The starting design is a helical minibinder of 94 residues, set against a CheW-like domain-containing protein from Cardiobacterium. All structures and binding changes here are computed, not measured: a model scores predicted interfaces.

Target sequence: MNQINVMLVPTAQDYLILPAELIAHVFPYAPPLLIDSGSEYVIGGLLIQNDKIPLLDFFTNKPLAERKDEDRSHYRVILVNAVNPQGRYRQYAILAHGEPLIMNAGEEDIPALGKGSHRYITRYVNLAGHEDGKRIVLPNLMALEAELTMS

Starting binder sequence: MKELIKRLLDQRKKIKELVKNGEEDEVIKKAIAELGELIDEAWDEIDEEIAKEVLEDMEELAKKFKKIGKDQFIKLAEVILKLRILISQFKKNQ

Backbone model:
Amino acid sequence: MNQINVMLVPTAQDYLILPAELIAHVFPYAPPLLIDSGSEYVIGGLLIQNDKIPLLDFFTNKPLAERKDEDRSHYRVILVNAVNPQGRYRQYAILAHGEPLIMNAGEEDIPALGKGSHRYITRYVNLAGHEDGKRIVLPNLMALEAELTMS
Amino acid sequence: MKELIKRLLDQRKKIKELVKNGEEDEVIKKAIAELGELIDEAWDEIDEEIAKEVLEDMEELAKKFKKIGKDQFIKLAEVILKLRILISQFKKNQ
């Protein structure tokens, strides 16, 4: 099979591209639990089957408290299975700023463009037929998961 | 052959041997994660032929793990996506 199922997750600035196999579930947005502190992009916690896991809002430095008037009815919460066996969490969540897209991509559809400028970005990529002005990011999930904390 | 490519190909062989020998799930998952890191480090040095060879092996393993209900196929999915992106960039440059 020459195709792979991917999910494009819209964030504050860019899309994330993830293998669909990593996605455990997609939930409607609900406000996260408050936390005292977290690693970069963590905006709060979620209770999943009595486990408190982090929710990340990629590529924004604005806390939710500063965005209280924002309409979030179109946001989604993407539950992801971790890939780093040394990470603190087996699952964590990513805030989608809109409807995520599941696509089948062939080997010619997702060429790499260049290195990311952030340690959580492996590469920027292009996806044929998806040209809406936002960049697509292949995240460095190993690095992200190694640093992921919440208290 | 460059140092990073040698390490990458050795890691591919190690994963195949761990699976063949029936090693514990967590040992195999750690080896898969290490391959993912090696691909990141060697990204600019991996040629199309190497990427395709590694991809073929990892897709075969992912199918086997998925069939028997073991979640190593999830860990392999990230490696597989990286390799397909690498291969795609060679097609774009033609």
């Amino acid at each position: 099979m020459n195709q792979i199922n991917v999910m494009l997750v819209p964030t504050a600035q860019d899309y994330l591209i993830l293998p669909a196999e990593l996605i455990a579930h997609v939930f409607p947005y609900a406000p996260p639990l408050l936390i005292d502190s977290g690693s970069e992009y963590v905006i709060g916690g979620l209770l999943i089957q009595n486990d408190k896991i982090p929710l990340l809002d990629f590529f924004t430095n604005k806390p939710l408290a500063e965005r209280k008037d924002e309409d979030r009815s179109h946001y989604r919460v993407i539950l992801v299975n971790a890939v780093n066996p040394q990470g603190r969490y087996r699952q964590y969540a990513i805030l989608a700023h809109g409807e995520p897209l599941i696509m089948n991509a062939g080997e010619e559809d997702i060429p790499a463009l260049g290195k990311g400028s952030h340690r959580y970005i492996t590469r920027y990529v292009n996806l044929a037929g998806h040209e809406d002005g936002k960049r697509i990011v292949l995240p460095n999930l190993m690095a992200l998961e190694a640093e992921l904390t919440m208290s | 052959m460059k140092e990073l490519i040698k390490r990458l190909l050795d890691q591919r062989k190690k994963i195949k041997e761990l699976v063949k020998n029936g090693e514990e799930d967590e040992v195999i998952k750690k080896a898969i994660a290490e391959l993912g890191e090696l691909i990141d480090e060697a990204w600019d040095e991996i040629d199309e032929e190497i990427a395709k060879e590694v991809l073929e092996d990892m897709e075969e393993l992912a199918k086997k793990f998925k069939k028997i209900g073991k979640d190593q196929f999830i860990k392999l999915a990230e490696v597989i996506l990286k390799l397909r992106i690498l291969i795609s960039q060679f097609k774009k440059n033609q």

The binder rests on the target with helices 2 and 4. Along helix 4, F73, I74 and A77 sit by the target's P19, E21 and L22, while E78 lies against its V83 and L141. The binder's L81 and I85 face a hydrophobic strand surface that includes target I4, V125 and L138, and its R84, S88 and Q89 meet neighboring loops. From helix 2, A33 and E37 touch target M142, W43 covers target T122, R123 and L138, and D44 forms a salt bridge with that same arginine.

Each mutant is built from the parent sequence, meaning the best design so far, and compared with it. Substitutions are always in the binder.

The first mutant, S88→P, comes out behind in the prediction. In helix 4, the serine donates a hydrogen bond to the backbone of target E107. Proline still rests against target I110 and P111 but cannot make that bond, and the binder's Q89 and K92 lose touch with the same loop. Proline also tends to distort helices, which may explain why the disturbance spreads. Serine stays.

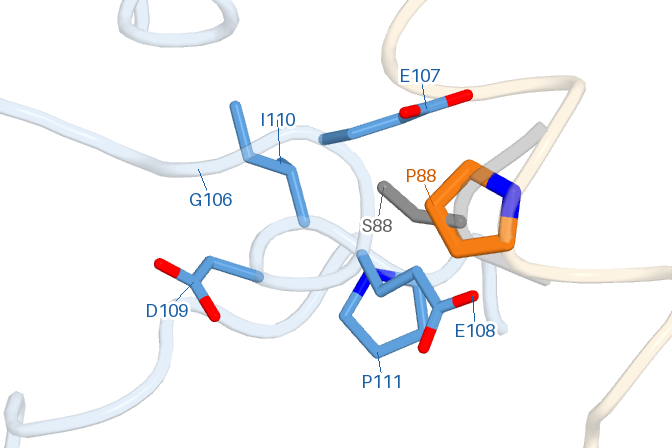
S88→P beside target E107, E108, I110 and P111, with the old side chain in gray, the new one in orange and target residues in blue. Here and below, any dashes link polar atoms that lie close in one sampled model; the discussion ignores those that don't recur across predictions.

With E59→D, the modelled interaction is essentially unchanged. This helix 3 side chain keeps its negative charge and becomes one carbon shorter, and neither version holds a consistent contact with the target. Elsewhere, binder K29 ends up near the similarly charged target R90, with no evident net cost. The starting design remains the parent sequence.

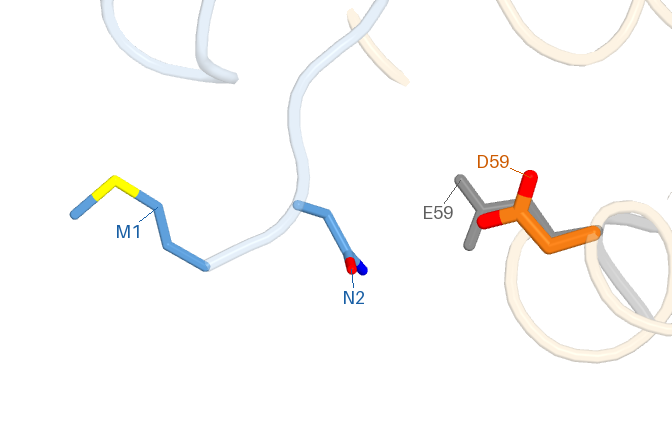
E59→D, shown with target M1 and N2.

D40→L + I80→W is expected to be a much weaker binder. Both original residues only graze the target. After substitution, L40 in helix 2 leans on target T122 and W80 in helix 4 on target I4, and new hydrogen bonds reach the backbone of target G106 and I110. However, binder L81 loses target I4, A77 loses target P19, and R84 no longer nestles against target N2. The bulky tryptophan may be displacing its neighbors, though its effect cannot be separated from that of the leucine. Neither is kept.

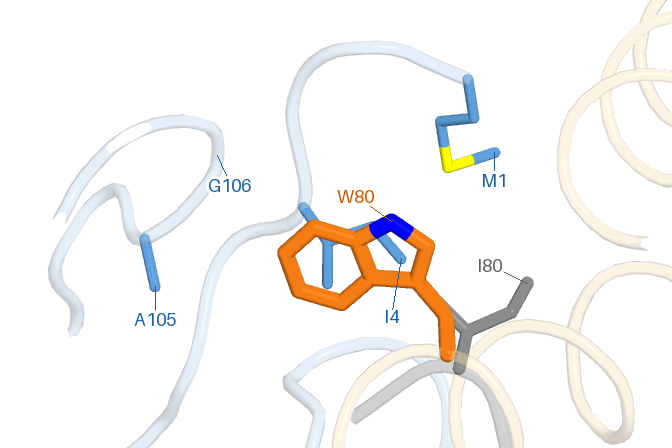
I80→W, with target I4, A105 and G106.

The pair K67→E + F73→Y comes out ahead in the prediction. Position 67, in helix 3, has no lasting contact with the target whichever charge it carries. At position 73, in helix 4, tyrosine adds a hydroxyl group but lies against target E21 just as phenylalanine does. Farther along, binder S88 gains a hydrogen bond to the backbone of target I110. The local contacts do not explain the improvement, and neither substitution can be credited alone. Both enter the parent sequence.

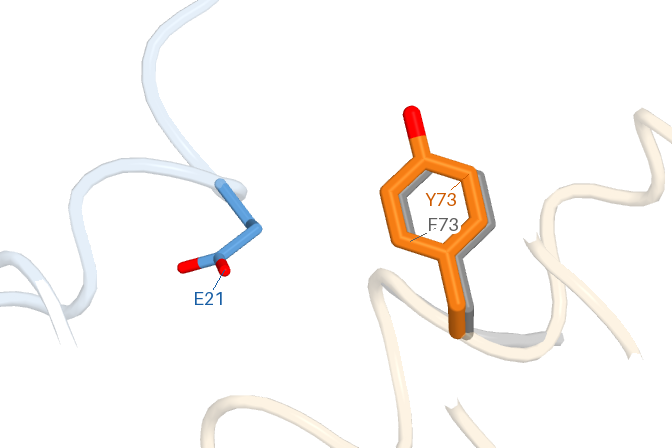
F73→Y next to target E21.

W43→L makes the modelled interaction much weaker. Tryptophan's broad double ring extends from helix 2 across target T122, R123 and L138, whereas leucine reaches only R123. Both side chains are hydrophobic, so the likely lesson concerns size and shape: a flat ring can cover a stretch of strand surface that a small branched group cannot. The parent sequence keeps W43.

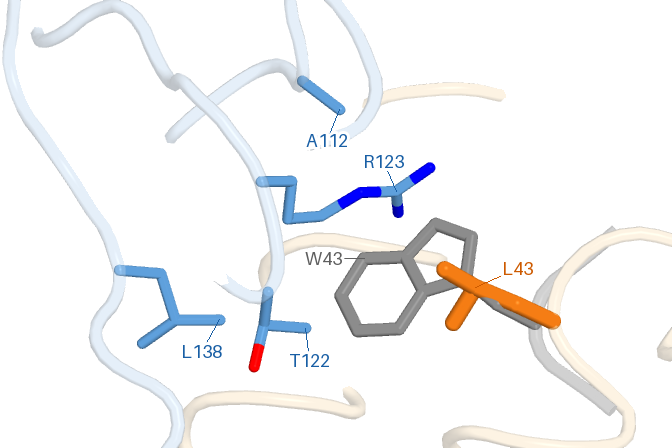
W43→L, with target T122, R123 and L138.

A33→F + Y73→N falls far behind in the prediction. On helix 2, phenylalanine retains alanine's contacts with target P85 and M142 and adds target N84. On helix 4, the short asparagine gives up the ring's contact with target E21. Binder W43 also comes away from target L138, and S88 loses its hydrogen bond to target I110. Crowding at position 33, the missing ring at 73, or both could be responsible. The pair is discarded.

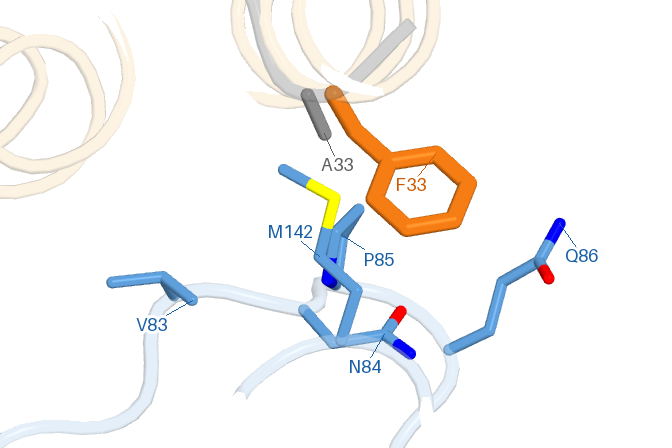
A33→F near target N84, P85 and M142.

The A77→V mutant is expected to be a weaker binder. Alanine fits against target P19 and E21 from helix 4, while valine touches only P19. Binder Y73 picks up a hydrogen bond to target E21, but that evidently does not compensate. Valine branches close to the backbone and is less comfortable in a helix, so it may be awkward where the two proteins approach closely. Alanine is retained.

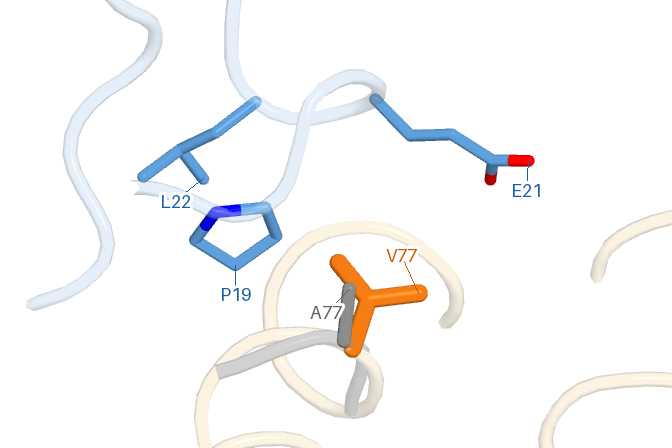
A77→V, with target P19, E21 and L22.

With R84→I, the modelled interaction gets stronger. Arginine at this helix 4 position lies along target N2 and I4 and hydrogen-bonds to the N2 backbone. Isoleucine gives up that bond and settles among target Q3, I4, G106 and I110, bridging the target's N-terminal segment and a nearby loop. A compact hydrophobic group seems to suit the space between these target isoleucines better than a long, charged one.

Other contacts appear as well: binder L55 meets target N2, and binder K66 and K91 form salt bridges with target E21 and E107, respectively. I84 joins E67 and Y73 in the parent sequence.

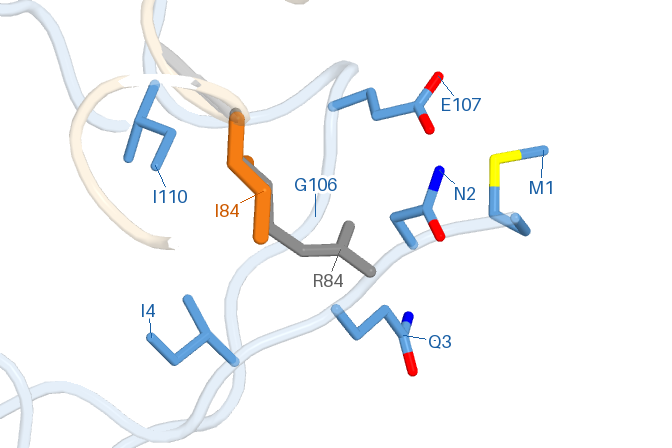
R84→I among target N2, Q3, I4, G106 and I110.

L81→R comes out far behind in the prediction. From the middle of helix 4, leucine sits in a nonpolar patch formed by target I4, V6, L18, P19 and L138. Arginine keeps part of this contact and hydrogen-bonds to the backbone of target I17, but it loses I4 and V6. The binder's A77, I84 and I85 each lose some packing too. A backbone hydrogen bond is probably poor compensation for placing a charge in such oily surroundings. Leucine stays.

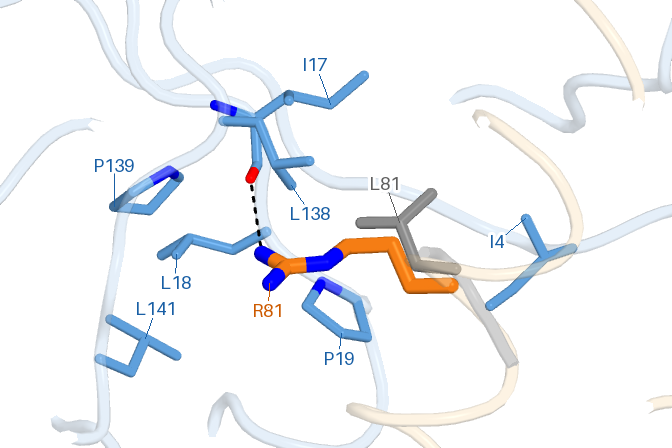
L81→R, with target I4, I17, L18, P19 and L138.

At the same position, L81→E is expected to give a much weaker binder. The model cannot place this mutant reliably on the target, so there are no new contacts to compare with leucine's. Since both a positive and a negative residue fare badly, the problem is plausibly the loss of a hydrophobic fit, whatever the sign of the charge. The parent sequence is unchanged.

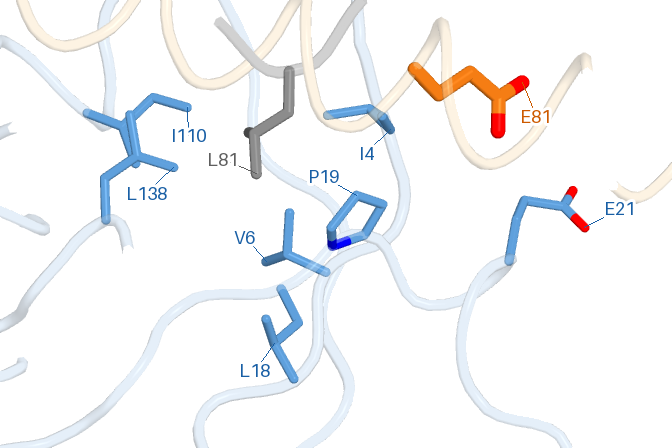
L81→E overlaid on the parent sequence's pose, with target I4, V6, L18, P19 and L138.

For A33→Y + W43→I, the modelled interaction becomes far weaker. Both positions are in helix 2. Tyrosine touches target N84 in addition to P85 and M142, but isoleucine only brushes target R123, leaving tryptophan's footprint mostly bare. The binder shifts, separating its E37 from target M142 and breaking the salt bridge between its D44 and target R123. The earlier W43→L result makes the missing tryptophan a reasonable suspect, although the larger residue at 33 may contribute. Neither substitution is carried forward.

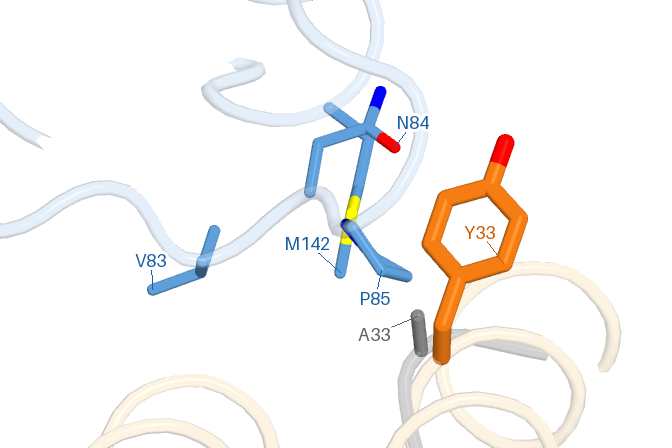
A33→Y beside target V83, N84, P85 and M142.

The prediction puts L81→N far behind the parent sequence. Asparagine is uncharged and close to leucine in size, yet it touches only P19 in the target's hydrophobic patch. Binder I84 also loses target Q3 and I110, and binder L55 loses target N2. Taken with arginine and glutamate, this suggests that even neutral polarity is costly here, because an amide must shed water to enter a site with few hydrogen-bonding partners. L81 is kept.

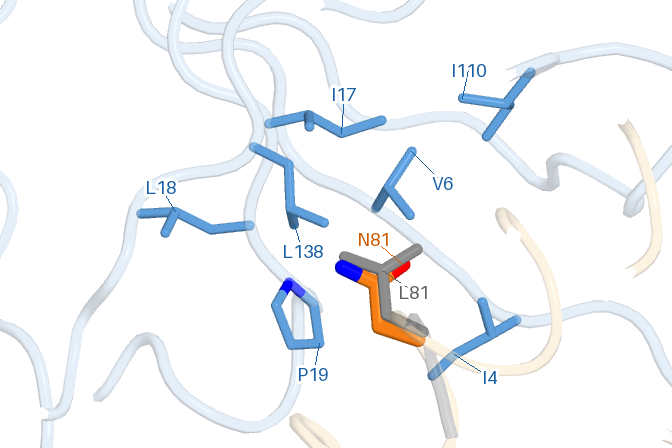
Binder L81→N, with target I4, V6, P19 and L138.

I87→H is expected to make a weaker binder. Isoleucine, toward the end of helix 4, rests against target E107. Histidine preserves that contact and adds a hydrogen bond to the same residue. Meanwhile, target E107 loses its backbone hydrogen bond from binder S88 and its salt bridge with binder K91, and S88 slips off target P111. The new bond appears to come at the expense of a more useful existing network, so isoleucine remains.

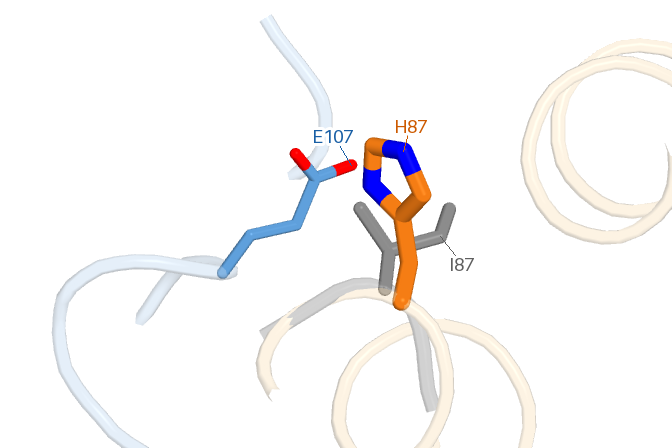
I87→H alongside target E107.

The modelled interaction gets weaker with I84→S. Where isoleucine fills the space among target Q3, I4, G106 and I110, the small serine makes only glancing contact. Also gone are binder L55's contact with target N2, S88's hydrogen bond to target I110 and K91's salt bridge with target E107. Isoleucine thus outperforms both a long charged residue and a short polar one, which points to a preference for hydrophobic bulk. It stays in the parent sequence.

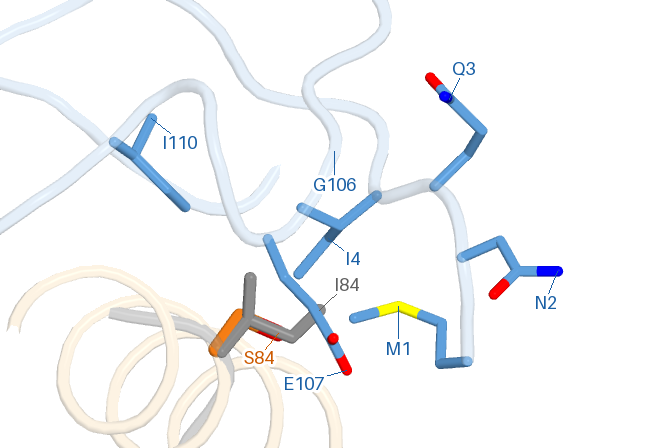
I84→S, with target Q3, I4, G106, E107 and I110.

Q89→T comes out ahead in the prediction. Near the end of helix 4, glutamine simply lies against target A112, whereas threonine hydrogen-bonds to that residue's backbone. Loops often leave backbone groups available, and a short side chain can bond to them without giving up much freedom of movement. That may account for the gain, which comes even though binder L81 loses contact with target L18. T89 is carried forward.

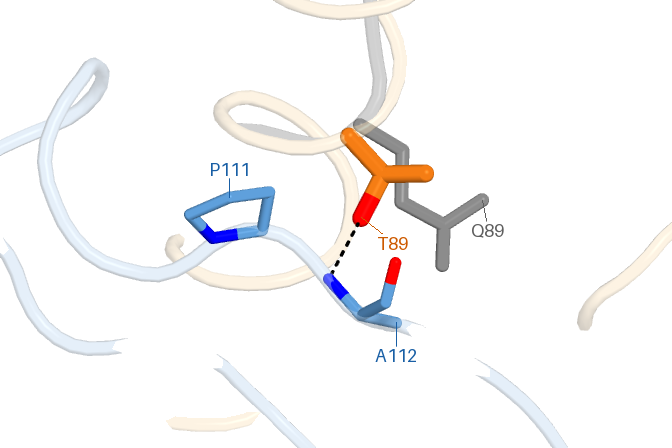
Q89→T next to target P111 and A112.

The combination E78→T + I85→R is expected to be a far weaker binder. In the parent sequence, both helix 4 residues meet nonpolar surfaces: E78 lies on target V83 and L141, and I85 on target I110, A112, V125 and L138. No trustworthy bound arrangement emerges for the mutant. Forcing arginine into a hydrophobic site is a plausible cause, but neither substitution is tested alone, and shortening residue 78 could matter too. Both are dropped.

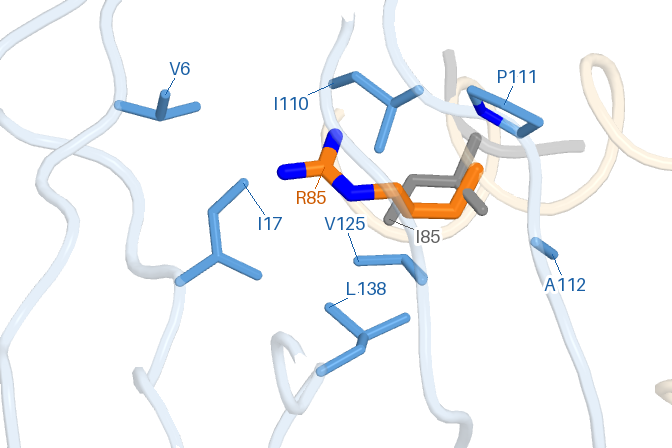
I85→R, with target I110, A112, V125 and L138.

The best design overall carries K67→E + F73→Y + R84→I + Q89→T. It comes out far ahead of the starting design in the prediction, and its interface is modelled with confidence.

Final binder sequence: MKELIKRLLDQRKKIKELVKNGEEDEVIKKAIAELGELIDEAWDEIDEEIAKEVLEDMEELAKKFKEIGKDQYIKLAEVILKLIILISTFKKNQ

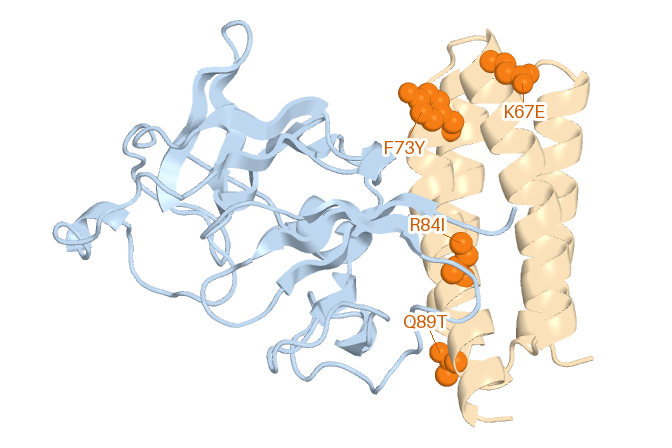
The whole final complex, with the target in pale blue, the binder in pale orange and side chains that differ from the start as orange spheres.

Against this target, the predictions favor a hydrophobic ridge on binder helix 4, made of leucine at 81, isoleucine at 84 and, on less direct evidence, isoleucine at 85. Together these cover target I4, V6, P19, I110, V125 and L138. On helix 2, they favor a broad tryptophan at 43 over target T122, R123 and L138, beside the salt bridge from binder D44. Along the target's E107 to A112 loop, small hydroxyl side chains at binder positions 88 and 89 bond to the backbone, with isoleucine preferred to histidine at 87. Near target P19 and E21, alanine suits binder position 77, and an aromatic ring at 73 maintains contact, though its own contribution is not isolated.

The predictions argue against charged or polar residues at binder positions 81 and 84, a smaller side chain at 43, valine at 77 and proline at 88. Large aromatics at 33 or 80 and arginine at 85 also deserve caution, although they appear only in paired substitutions. A new hydrogen bond or a bigger side chain is not enough by itself, and the favored designs leave the surrounding packing and backbone bonds largely intact.